# Nanobody variants against a C-type lysozyme inhibitor domain-containing protein

The target is a C-type lysozyme inhibitor domain-containing protein from Neisseriaceae.

Target sequence: MKHIASILLLALGMTAQATYAAPAKDLPLDDTNCIAQPLTVKRGETYHFRNTAGNVVLTIRPVSPDIIVKGPDGKRIALEKGTDIENGDGFSFADLDRKGRYSITFPRAGKVEQLCVNAAG

Starting nanobody, numbered sequentially rather than by an antibody scheme: QLQLVESGGGLVQAGGSMRLSCAASGFVTTIAAGWHRQAPGKQRELVAKINGDGTYYDDSVKGRFTISRDNTKNTVYLQMNSLKVEDTAVYYCAALIKVGGEIGWYWGQGTQVTVSS

The two are predicted to dock like this:
């Protein structure tokens, strides 16, 4: 009885799992906690990183207000715009004050030229 | 009114050493920092950067230059050893700084380093 119901749920769940199976990846950060080279992302791709410092500023170039950052509680953290007059258009940032595992989801395919997880010192 | 102030540049013989300093004015949080240099007729290039405990060095300075910081003084240092004539440039510091609720990249005015043979 439970095994038969589980088999039917697994059949439907396997179809849902096939559509849900986005790979979980860690951000490819170098020793400075930045991507070593531009990162090409696919639509809907999600990456993870851990904030062990507790006082972190995430920075992303080019400015990308549509990128979805979620904290350890699963709630979205808004991106803001930072200024860099000498290097053109500025950058997107998020001030991250909770330790734990974060996610970044890219709703559009594209190239991330710079991404850093900046631990305040 | 935030300023980055470089100091420590000057004239030095090849093979010598020099330490550059970059201090941020005011009560600010320096998140990340780096040193760039620009030789006459060349483009500005990244020399070294520091973010948390992580460091990066251009291949031309690896093993000779060391970036460090003292967060209690809001100061970033570049120790330059085994200097070569090719290291002659204006050195600029740059830093990612939080002031209140605002975050930006700030740049110093530059300090001249001249290495004579």
């Amino acid at each position: 009885m439970k095994h038969i119901a589980s088999i039917l749920l697994l059949a439907l769940g396997m179809t849902a799992q096939a559509t849900y199976a986005a790979p979980a990846k860690d951000l490819p950060l170098d020793d400075t906690n930045c991507i070593a080279q531009p990162l090409t992302v696919k639509r809907g791709e999600t990456y993870h990183f851990r904030n062990t410092a507790g006082n972190v500023v995430l920075t992303i170039r080019p400015v990308s207000p549509d990128i979805i950052v979620k904290g350890p509680d699963g709630k979205r953290i808004a991106l803001e715009k930072g200024t860099d007059i000498e290097n053109g258009d500025g950058f997107s940032f998020a001030d991250l004050d909770r330790k734990g595992r974060y996610s970044i989801t890219f709703p559009r395919a594209g190239k991330v030229e710079q991404l850093c997880v900046n631990a305040a010192g | 009114q935030l300023q980055l102030v470089e100091s420590g540049g000057g004239l030095v013989q090849a093979g010598g050493s020099m330490r550059l300093s970059c201090a941020a004015s005011g009560f600010v949080t320096t998140i990340a920092a780096g040193w760039h240099r620009q030789a006459p007729g060349k483009q500005r290039e990244l020399v070294a950067k520091i973010n948390g405990d992580g460091t990066y060095y251009d291949d031309s300075v690896k093993g000779r230059f060391t970036i460090s910081r003292d967060n209690t003084k809001n100061t970033v240092y570049l120790q330059m050893n085994s200097l070569k004539v090719e290291d002659t440039a204006v050195y600029y510091c740059a830093a990612l700084i939080k002031v209140g609720g605002e975050i930006g990249w700030y740049w110093g005015q530059g300090t001249q380093v001249t290495v004579s043979s």

The structures and binding effects here, however plausible, are computed rather than measured.

## Asn51Tyr + Gly52Phe

Variant Asn51Tyr + Gly52Phe is predicted to behave as a severely compromised binder. In CDR2, Asn51 hydrogen-bonds to the target's Asn118 and to the backbone of its Thr32 and Ala119, while neighbouring Gly52 grazes that alanine. The variant cannot be placed reliably. Two aromatic rings probably crowd this polar site, and the start remains the running best.

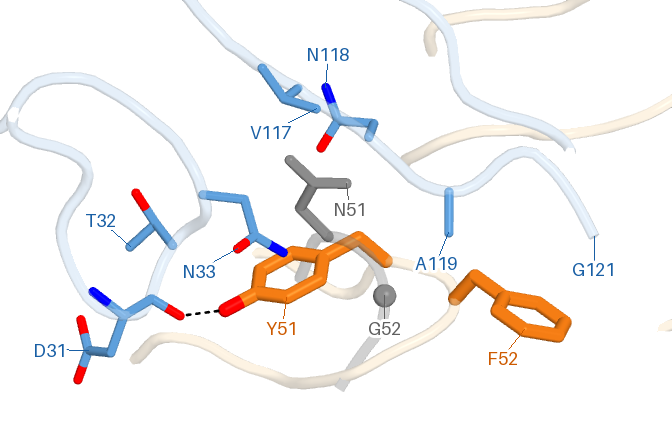
Asn51Tyr + Gly52Phe, with old side chains in gray, new ones in orange, and target residues including Thr32, Asn118 and Ala119 in blue. Each close-up shows one of several predicted models, with close polar atoms joined by dashes; the description keeps to bonds found in a majority of the models.

## Ile31Thr + Ile103Ser

In the Ile31Thr + Ile103Ser variant, predicted recognition of the target is far poorer than in the running best. Ile31 in CDR1 rests against target Val57 and Asn118, and Ile103 in CDR3 covers target Val57, Phe91 and Phe93. No dependable complex emerges, plausibly because small hydroxyl side chains cover that hydrophobic strand surface poorly.

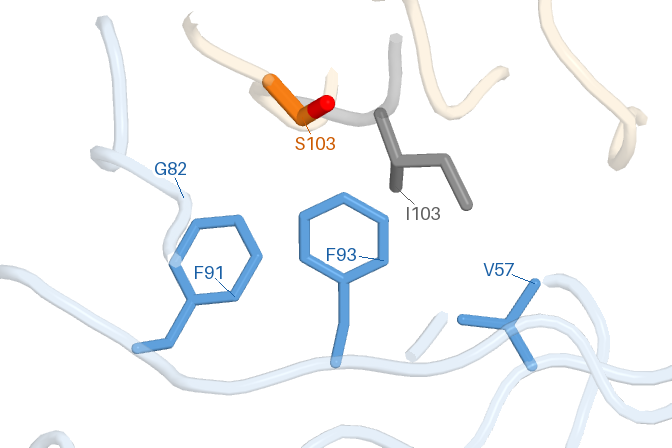
Ile103Ser beside target Val57, Phe91 and Phe93.

## Lys49Ser

If we introduce Lys49Ser, what we expect is much looser binding. Lys49 in CDR2 lies against Thr32 in a target loop. The variant's placement is uncertain, but serine is presumably too short to span the gap.

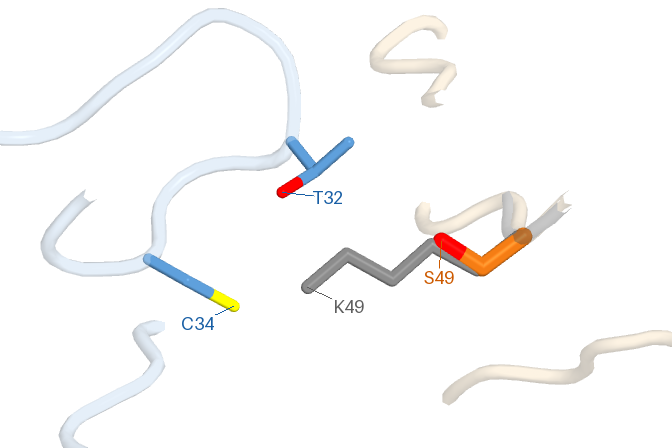
Lys49Ser, overlaid on the earlier design's pose, near target Thr32 and Cys34.

## Ala33Asn + Trp105Phe

Variant Ala33Asn + Trp105Phe is modelled as a much weaker binder. Ala33 in CDR1 has no lasting contact, whereas Trp105 in CDR3 pairs its backbone with target Thr83 and leans on target Asp84 and Phe91. The design finds no convincing orientation. The smaller ring may cover too little, or asparagine may disturb CDR1.

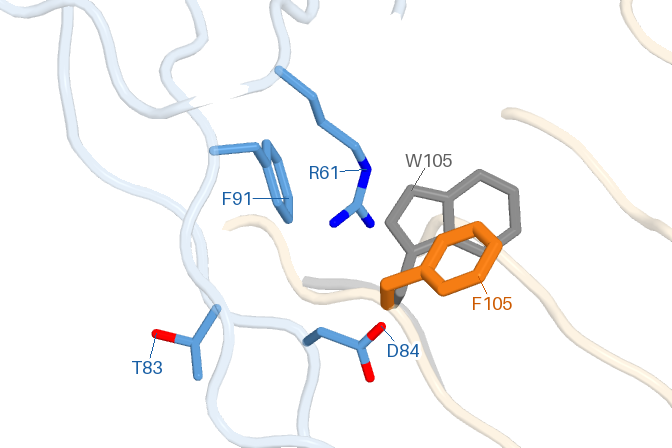
Trp105Phe with target Thr83, Asp84 and Phe91.

## Leu96His

In the Leu96His variant, computed recognition is poorer than in the running best. Leu96 in CDR3 nestles among target Thr59, Phe91 and Asn118. Histidine's contacts cannot be assigned, though a polar ring is probably a poor substitute for leucine against that phenylalanine.

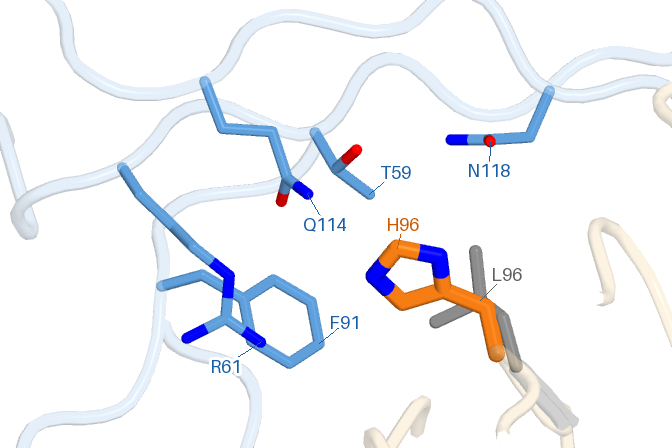
Leu96His among target Thr59, Phe91 and Asn118.

## Lys49Tyr + Lys98His

If we introduce Lys49Tyr + Lys98His, the prediction is far looser binding. The binder's Lys49 meets target Thr32, and its Lys98, in CDR3, forms a salt bridge with target Asp95. There is no trustworthy structure for the variant. Histidine, shorter and mostly neutral, would struggle to keep the bridge, but the bulky tyrosine may share the blame.

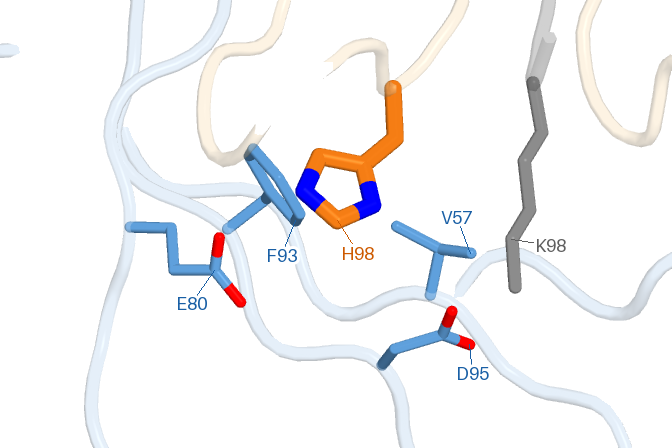
Lys98His, superposed on the earlier design's pose, near target Phe93 and Asp95.

## Leu96Phe

Variant Leu96Phe behaves, in the prediction, as a badly compromised binder. Leucine's fit against target Thr59, Phe91 and Asn118 gives way to an ill-defined complex. Since phenylalanine is also hydrophobic, the likely problem is size or shape.

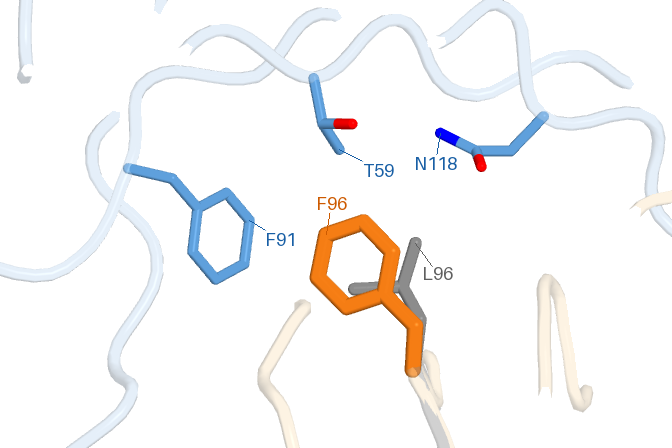
Leu96Phe, laid onto the earlier design's pose, with target Thr59, Phe91 and Asn118.

## Gly54Leu + Leu96Gln

In the Gly54Leu + Leu96Gln variant, modelled recognition falls below that of the running best, still the start. Gly54 in CDR2 only skims target Asp31 and Thr32, and neither new side chain can be located with confidence. Glutamine would put a polar amide where the binder's Leu96 meets target Phe91, echoing the histidine design, although added bulk in CDR2 could also hurt.

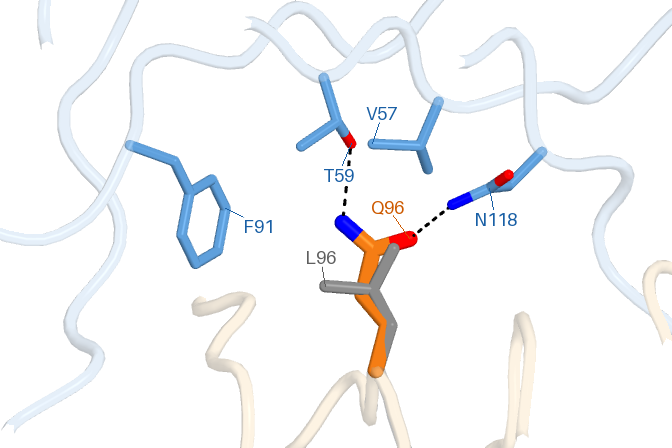
Leu96Gln beside target Val57, Thr59, Phe91 and Asn118.

## Tyr56Leu + Ile103Leu

If we introduce Tyr56Leu + Ile103Leu, we see much tighter predicted binding. In CDR2, Tyr56 brushes target Thr32, and its replacement lightly touches both that residue and target Asp30. The binder's Leu103 keeps isoleucine's contacts with target Phe91 and Phe93, leaves Val57, and adds a backbone hydrogen bond to Thr83. Binder Ile31 and Leu96 lose touch with target Val57 and Thr59, respectively.

CDR3 may now sit better along the target strand, but neither swap is tested alone. Both carry forward in the new running best.

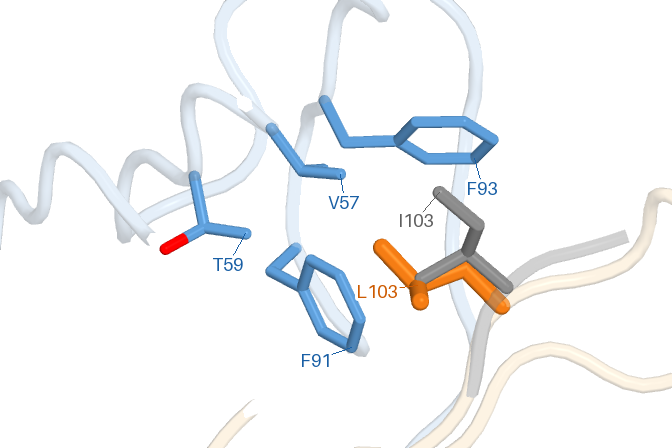
Ile103Leu with target Val57, Thr59, Phe91 and Phe93.

## Leu103Val

Variant Leu103Val is predicted to bind about as well as the running best. Valine retains the backbone bond to target Thr83 and the packing against Phe91 and Phe93, and also reaches Val57. Binder Ile31 and Leu96 regain target Val57 and Thr59, with no net benefit. The site seems to accept several aliphatic shapes, and leucine stays.

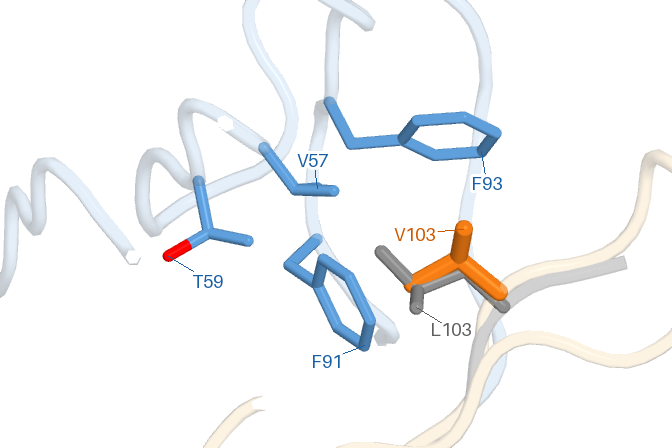
Leu103Val near target Val57, Phe91 and Phe93.

## Gly54Tyr + Gly104Thr

In the Gly54Tyr + Gly104Thr variant, recognition is predicted to be poorer than in the running best. Both glycines hardly reach the target, whereas Tyr54 lies on target Asp31 and Thr32, and Thr104 in CDR3 on target Thr83 and Ile85. Binder Leu56 and Tyr106 also gain packing, while its Asn51 trades a hydrogen bond to target Asn118 for one to the Ala119 backbone.

These richer contacts do not explain the loss. Perhaps one of the loops needs glycine's backbone freedom.

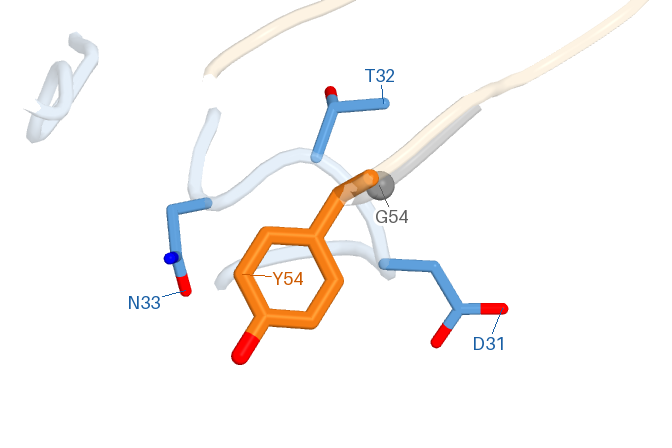
Gly54Tyr beside target Asp31, Thr32 and Asn33.

## Trp105Asn

If we introduce Trp105Asn, computed binding becomes far looser. Asparagine keeps the backbone pairing with target Thr83 and even hydrogen-bonds to Asp84, but gives up the contact with Phe91. The nanobody shifts, and its framework Trp107 loses a hydrogen bond to target Asp84. A new polar contact apparently cannot replace the broad indole surface.

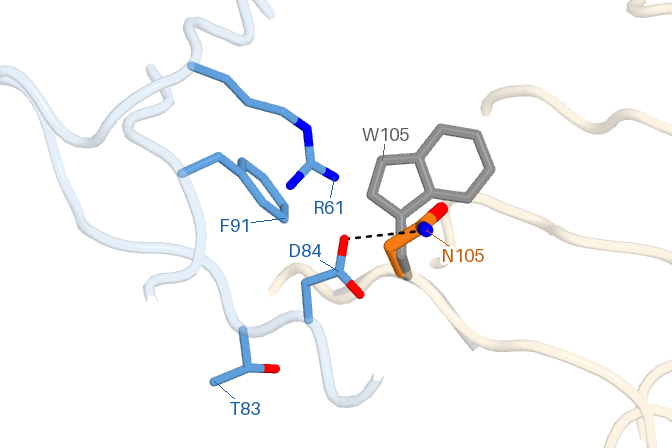
Trp105Asn with target Thr83, Asp84 and Phe91.

## Thr55Ser + Leu103Glu

Variant Thr55Ser + Leu103Glu is computed to be a greatly weakened binder. Thr55 in CDR2 makes only glancing contact with target Asp31 and Thr32, while the binder's Leu103 sits on target Phe91 and Phe93. No reliable arrangement results. Burying a carboxylate against those rings is the likelier cause, though the swaps are not separated.

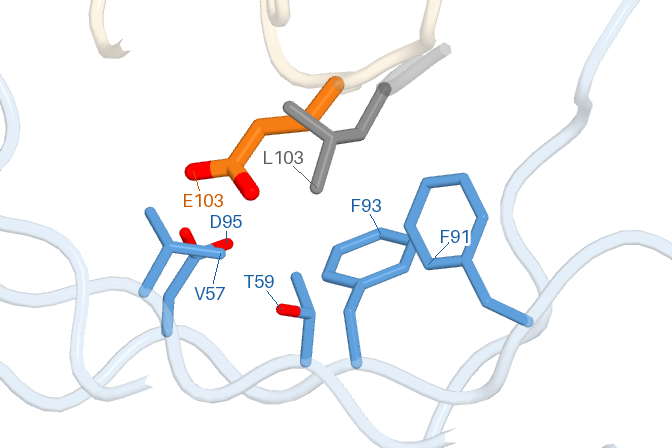
Leu103Glu, overlaid on the earlier design's pose, near target Phe91, Phe93 and Asp95.

## Lys49Arg + Leu96Ala

In the Lys49Arg + Leu96Ala variant, expected recognition is far poorer than in the running best. Arginine keeps the hydrogen bond that lysine now makes to target Thr32, adds a salt bridge to Asp30, and packs against Cys34 instead of Thr32. Alanine loses leucine's hold on target Phe91. The binder moves, and its Trp107 no longer bonds to target Asp84. A gap over the phenylalanine could be responsible, as could the larger arginine.

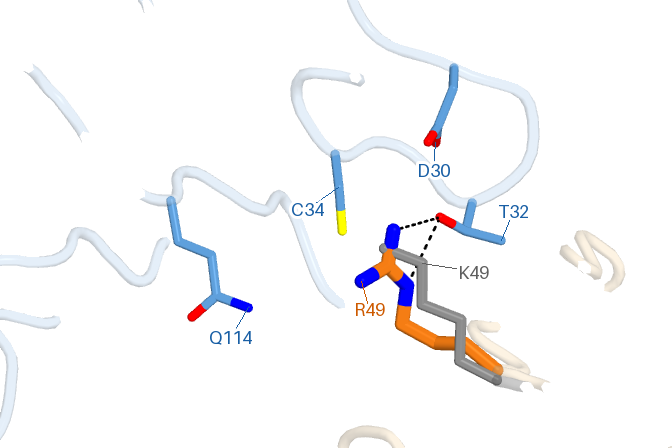
Lys49Arg among target Asp30, Thr32 and Cys34.

## Lys98Arg + Val99Ala

If we introduce Lys98Arg + Val99Ala, what we expect is tighter binding. Arginine preserves the salt bridge to target Asp95, and CDR3 position 99 has no persistent contact with either side chain. Elsewhere, binder Lys49 gains a salt bridge to target Asp30. The guanidinium group may engage its aspartate more favorably, or alanine may help the loop settle. Both swaps join the running best.

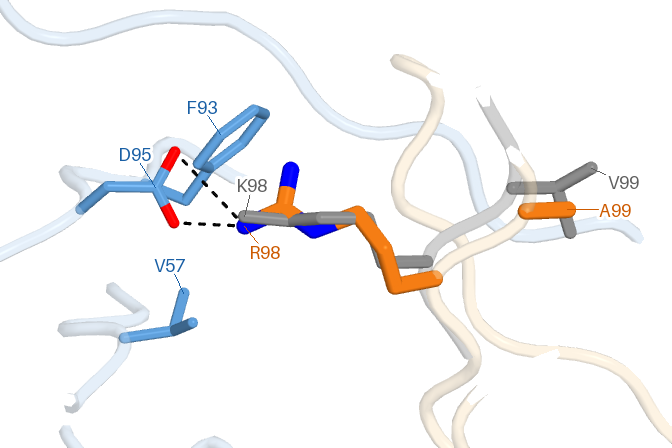
Lys98Arg + Val99Ala with target Val57, Phe93 and Asp95.

## Leu96Phe + Arg98His

Variant Leu96Phe + Arg98His is predicted to be a severely compromised binder. It replaces both the leucine that touches target Phe91 and Asn118 and the arginine paired with target Asp95, leaving the binding geometry unresolved. Phenylalanine already fares badly alone, and losing the positive charge probably adds to the cost.

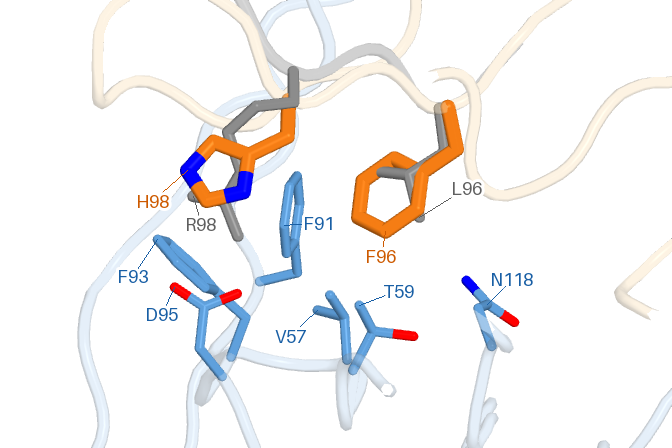
Leu96Phe + Arg98His near target Phe91, Asp95 and Asn118.

## Ile31Leu

In the Ile31Leu variant, predicted recognition is improved over the running best. Isoleucine here touches target Asn118 and Ala120, while leucine reaches Val57, Ala119 and Ala120. Binder Gly52 gains a backbone pairing with target Ala119, and framework Arg69 settles against target Ala120 and bonds to its backbone, although binder Asn51 loses its bond to target Asn118.

Moving the side chain's branch point outward seems to let the target's C-terminal tail seat more closely. This design becomes the running best.

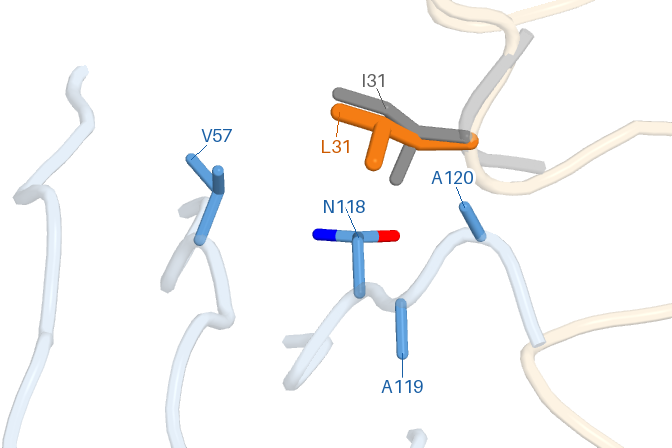
Ile31Leu beside target Val57, Asn118, Ala119 and Ala120.

## Asn51Ser + Thr55Lys

If we introduce Asn51Ser + Thr55Lys, modelled binding is much looser. The binder's Asn51 now hydrogen-bonds to the backbone of target Thr32, Val117 and Ala119. Serine loses these bonds, though it still touches target Thr32 and bonds to Asn118. Binder Leu31, Gly52 and Arg69 also lose interactions with the tail. The new lysine stays as peripheral as the threonine, so suspicion falls mainly on serine's shorter reach.

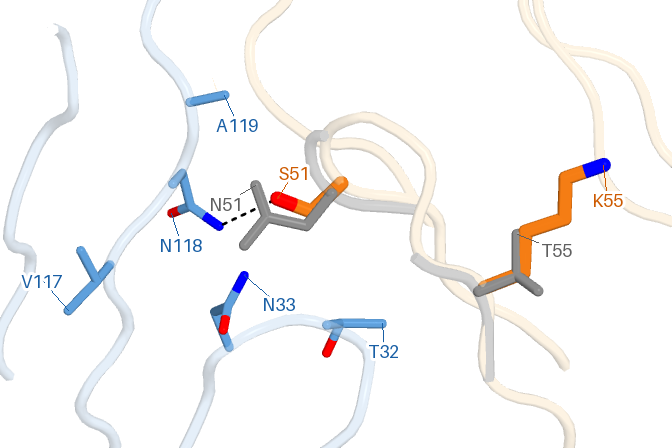
Asn51Ser + Thr55Lys with target Thr32, Val117, Asn118 and Ala119.

## Asn51Leu

Variant Asn51Leu behaves as a far weaker binder in the prediction. Leucine still fits against target Thr32 and Asn118, but cannot make asparagine's hydrogen bonds. Binder Leu31 and Gly52 let go of target Ala119, and binder Leu56 of target Asp30. With size roughly conserved, the amide looks like the essential feature.

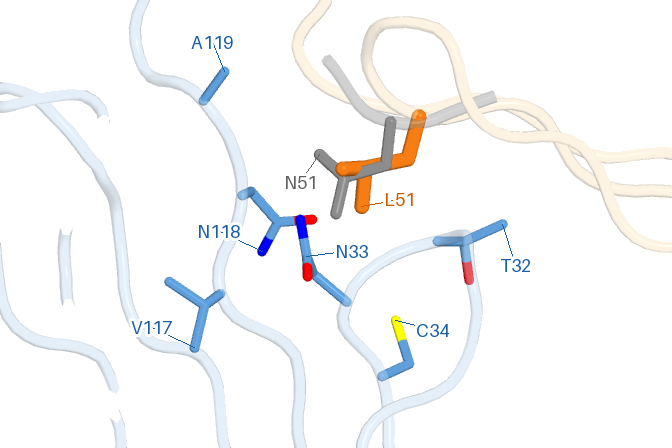
Asn51Leu among target Thr32, Val117, Asn118 and Ala119.

## The final design and what this target wants

The overall best is Ile31Leu + Tyr56Leu + Lys98Arg + Val99Ala + Ile103Leu. It has a confidently modelled interface and is predicted to bind far better than the start.

Final sequence: QLQLVESGGGLVQAGGSMRLSCAASGFVTTLAAGWHRQAPGKQRELVAKINGDGTLYDDSVKGRFTISRDNTKNTVYLQMNSLKVEDTAVYYCAALIRAGGELGWYWGQGTQVTVSS

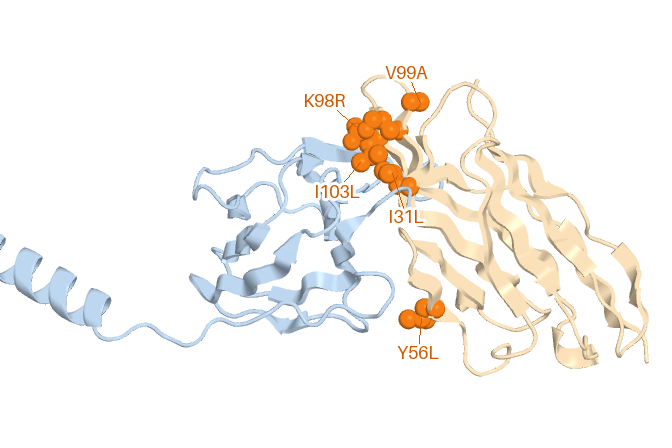
The whole final complex, with the target in pale blue, the binder in pale orange, and side chains that differ from the start as orange spheres.

In CDR3, the predictions favor well-fitted hydrophobic cover for target Phe91 and Phe93: leucine at 96, leucine or valine at 103, and tryptophan at 105, with the last two positions pairing their backbones with target Thr83. They also favor a positive charge at binder position 98 facing target Asp95, best seen as arginine alongside Ala99.

At the target's loop and tail, they favor binder Asn51 to link the two backbones, Lys49 to engage target Asp30 and Thr32, and leucine over isoleucine at binder position 31.

They argue against an aromatic or polar residue at binder position 96, serine at 49, and loss of the amide at 51 or the indole at 105. Paired swaps suggest, less firmly, avoiding polar side chains at 31 and 103, histidine at 98, and extra bulk at glycines 52, 54 and 104. Added contacts do not reliably improve predicted binding, so preserving these anchors comes first.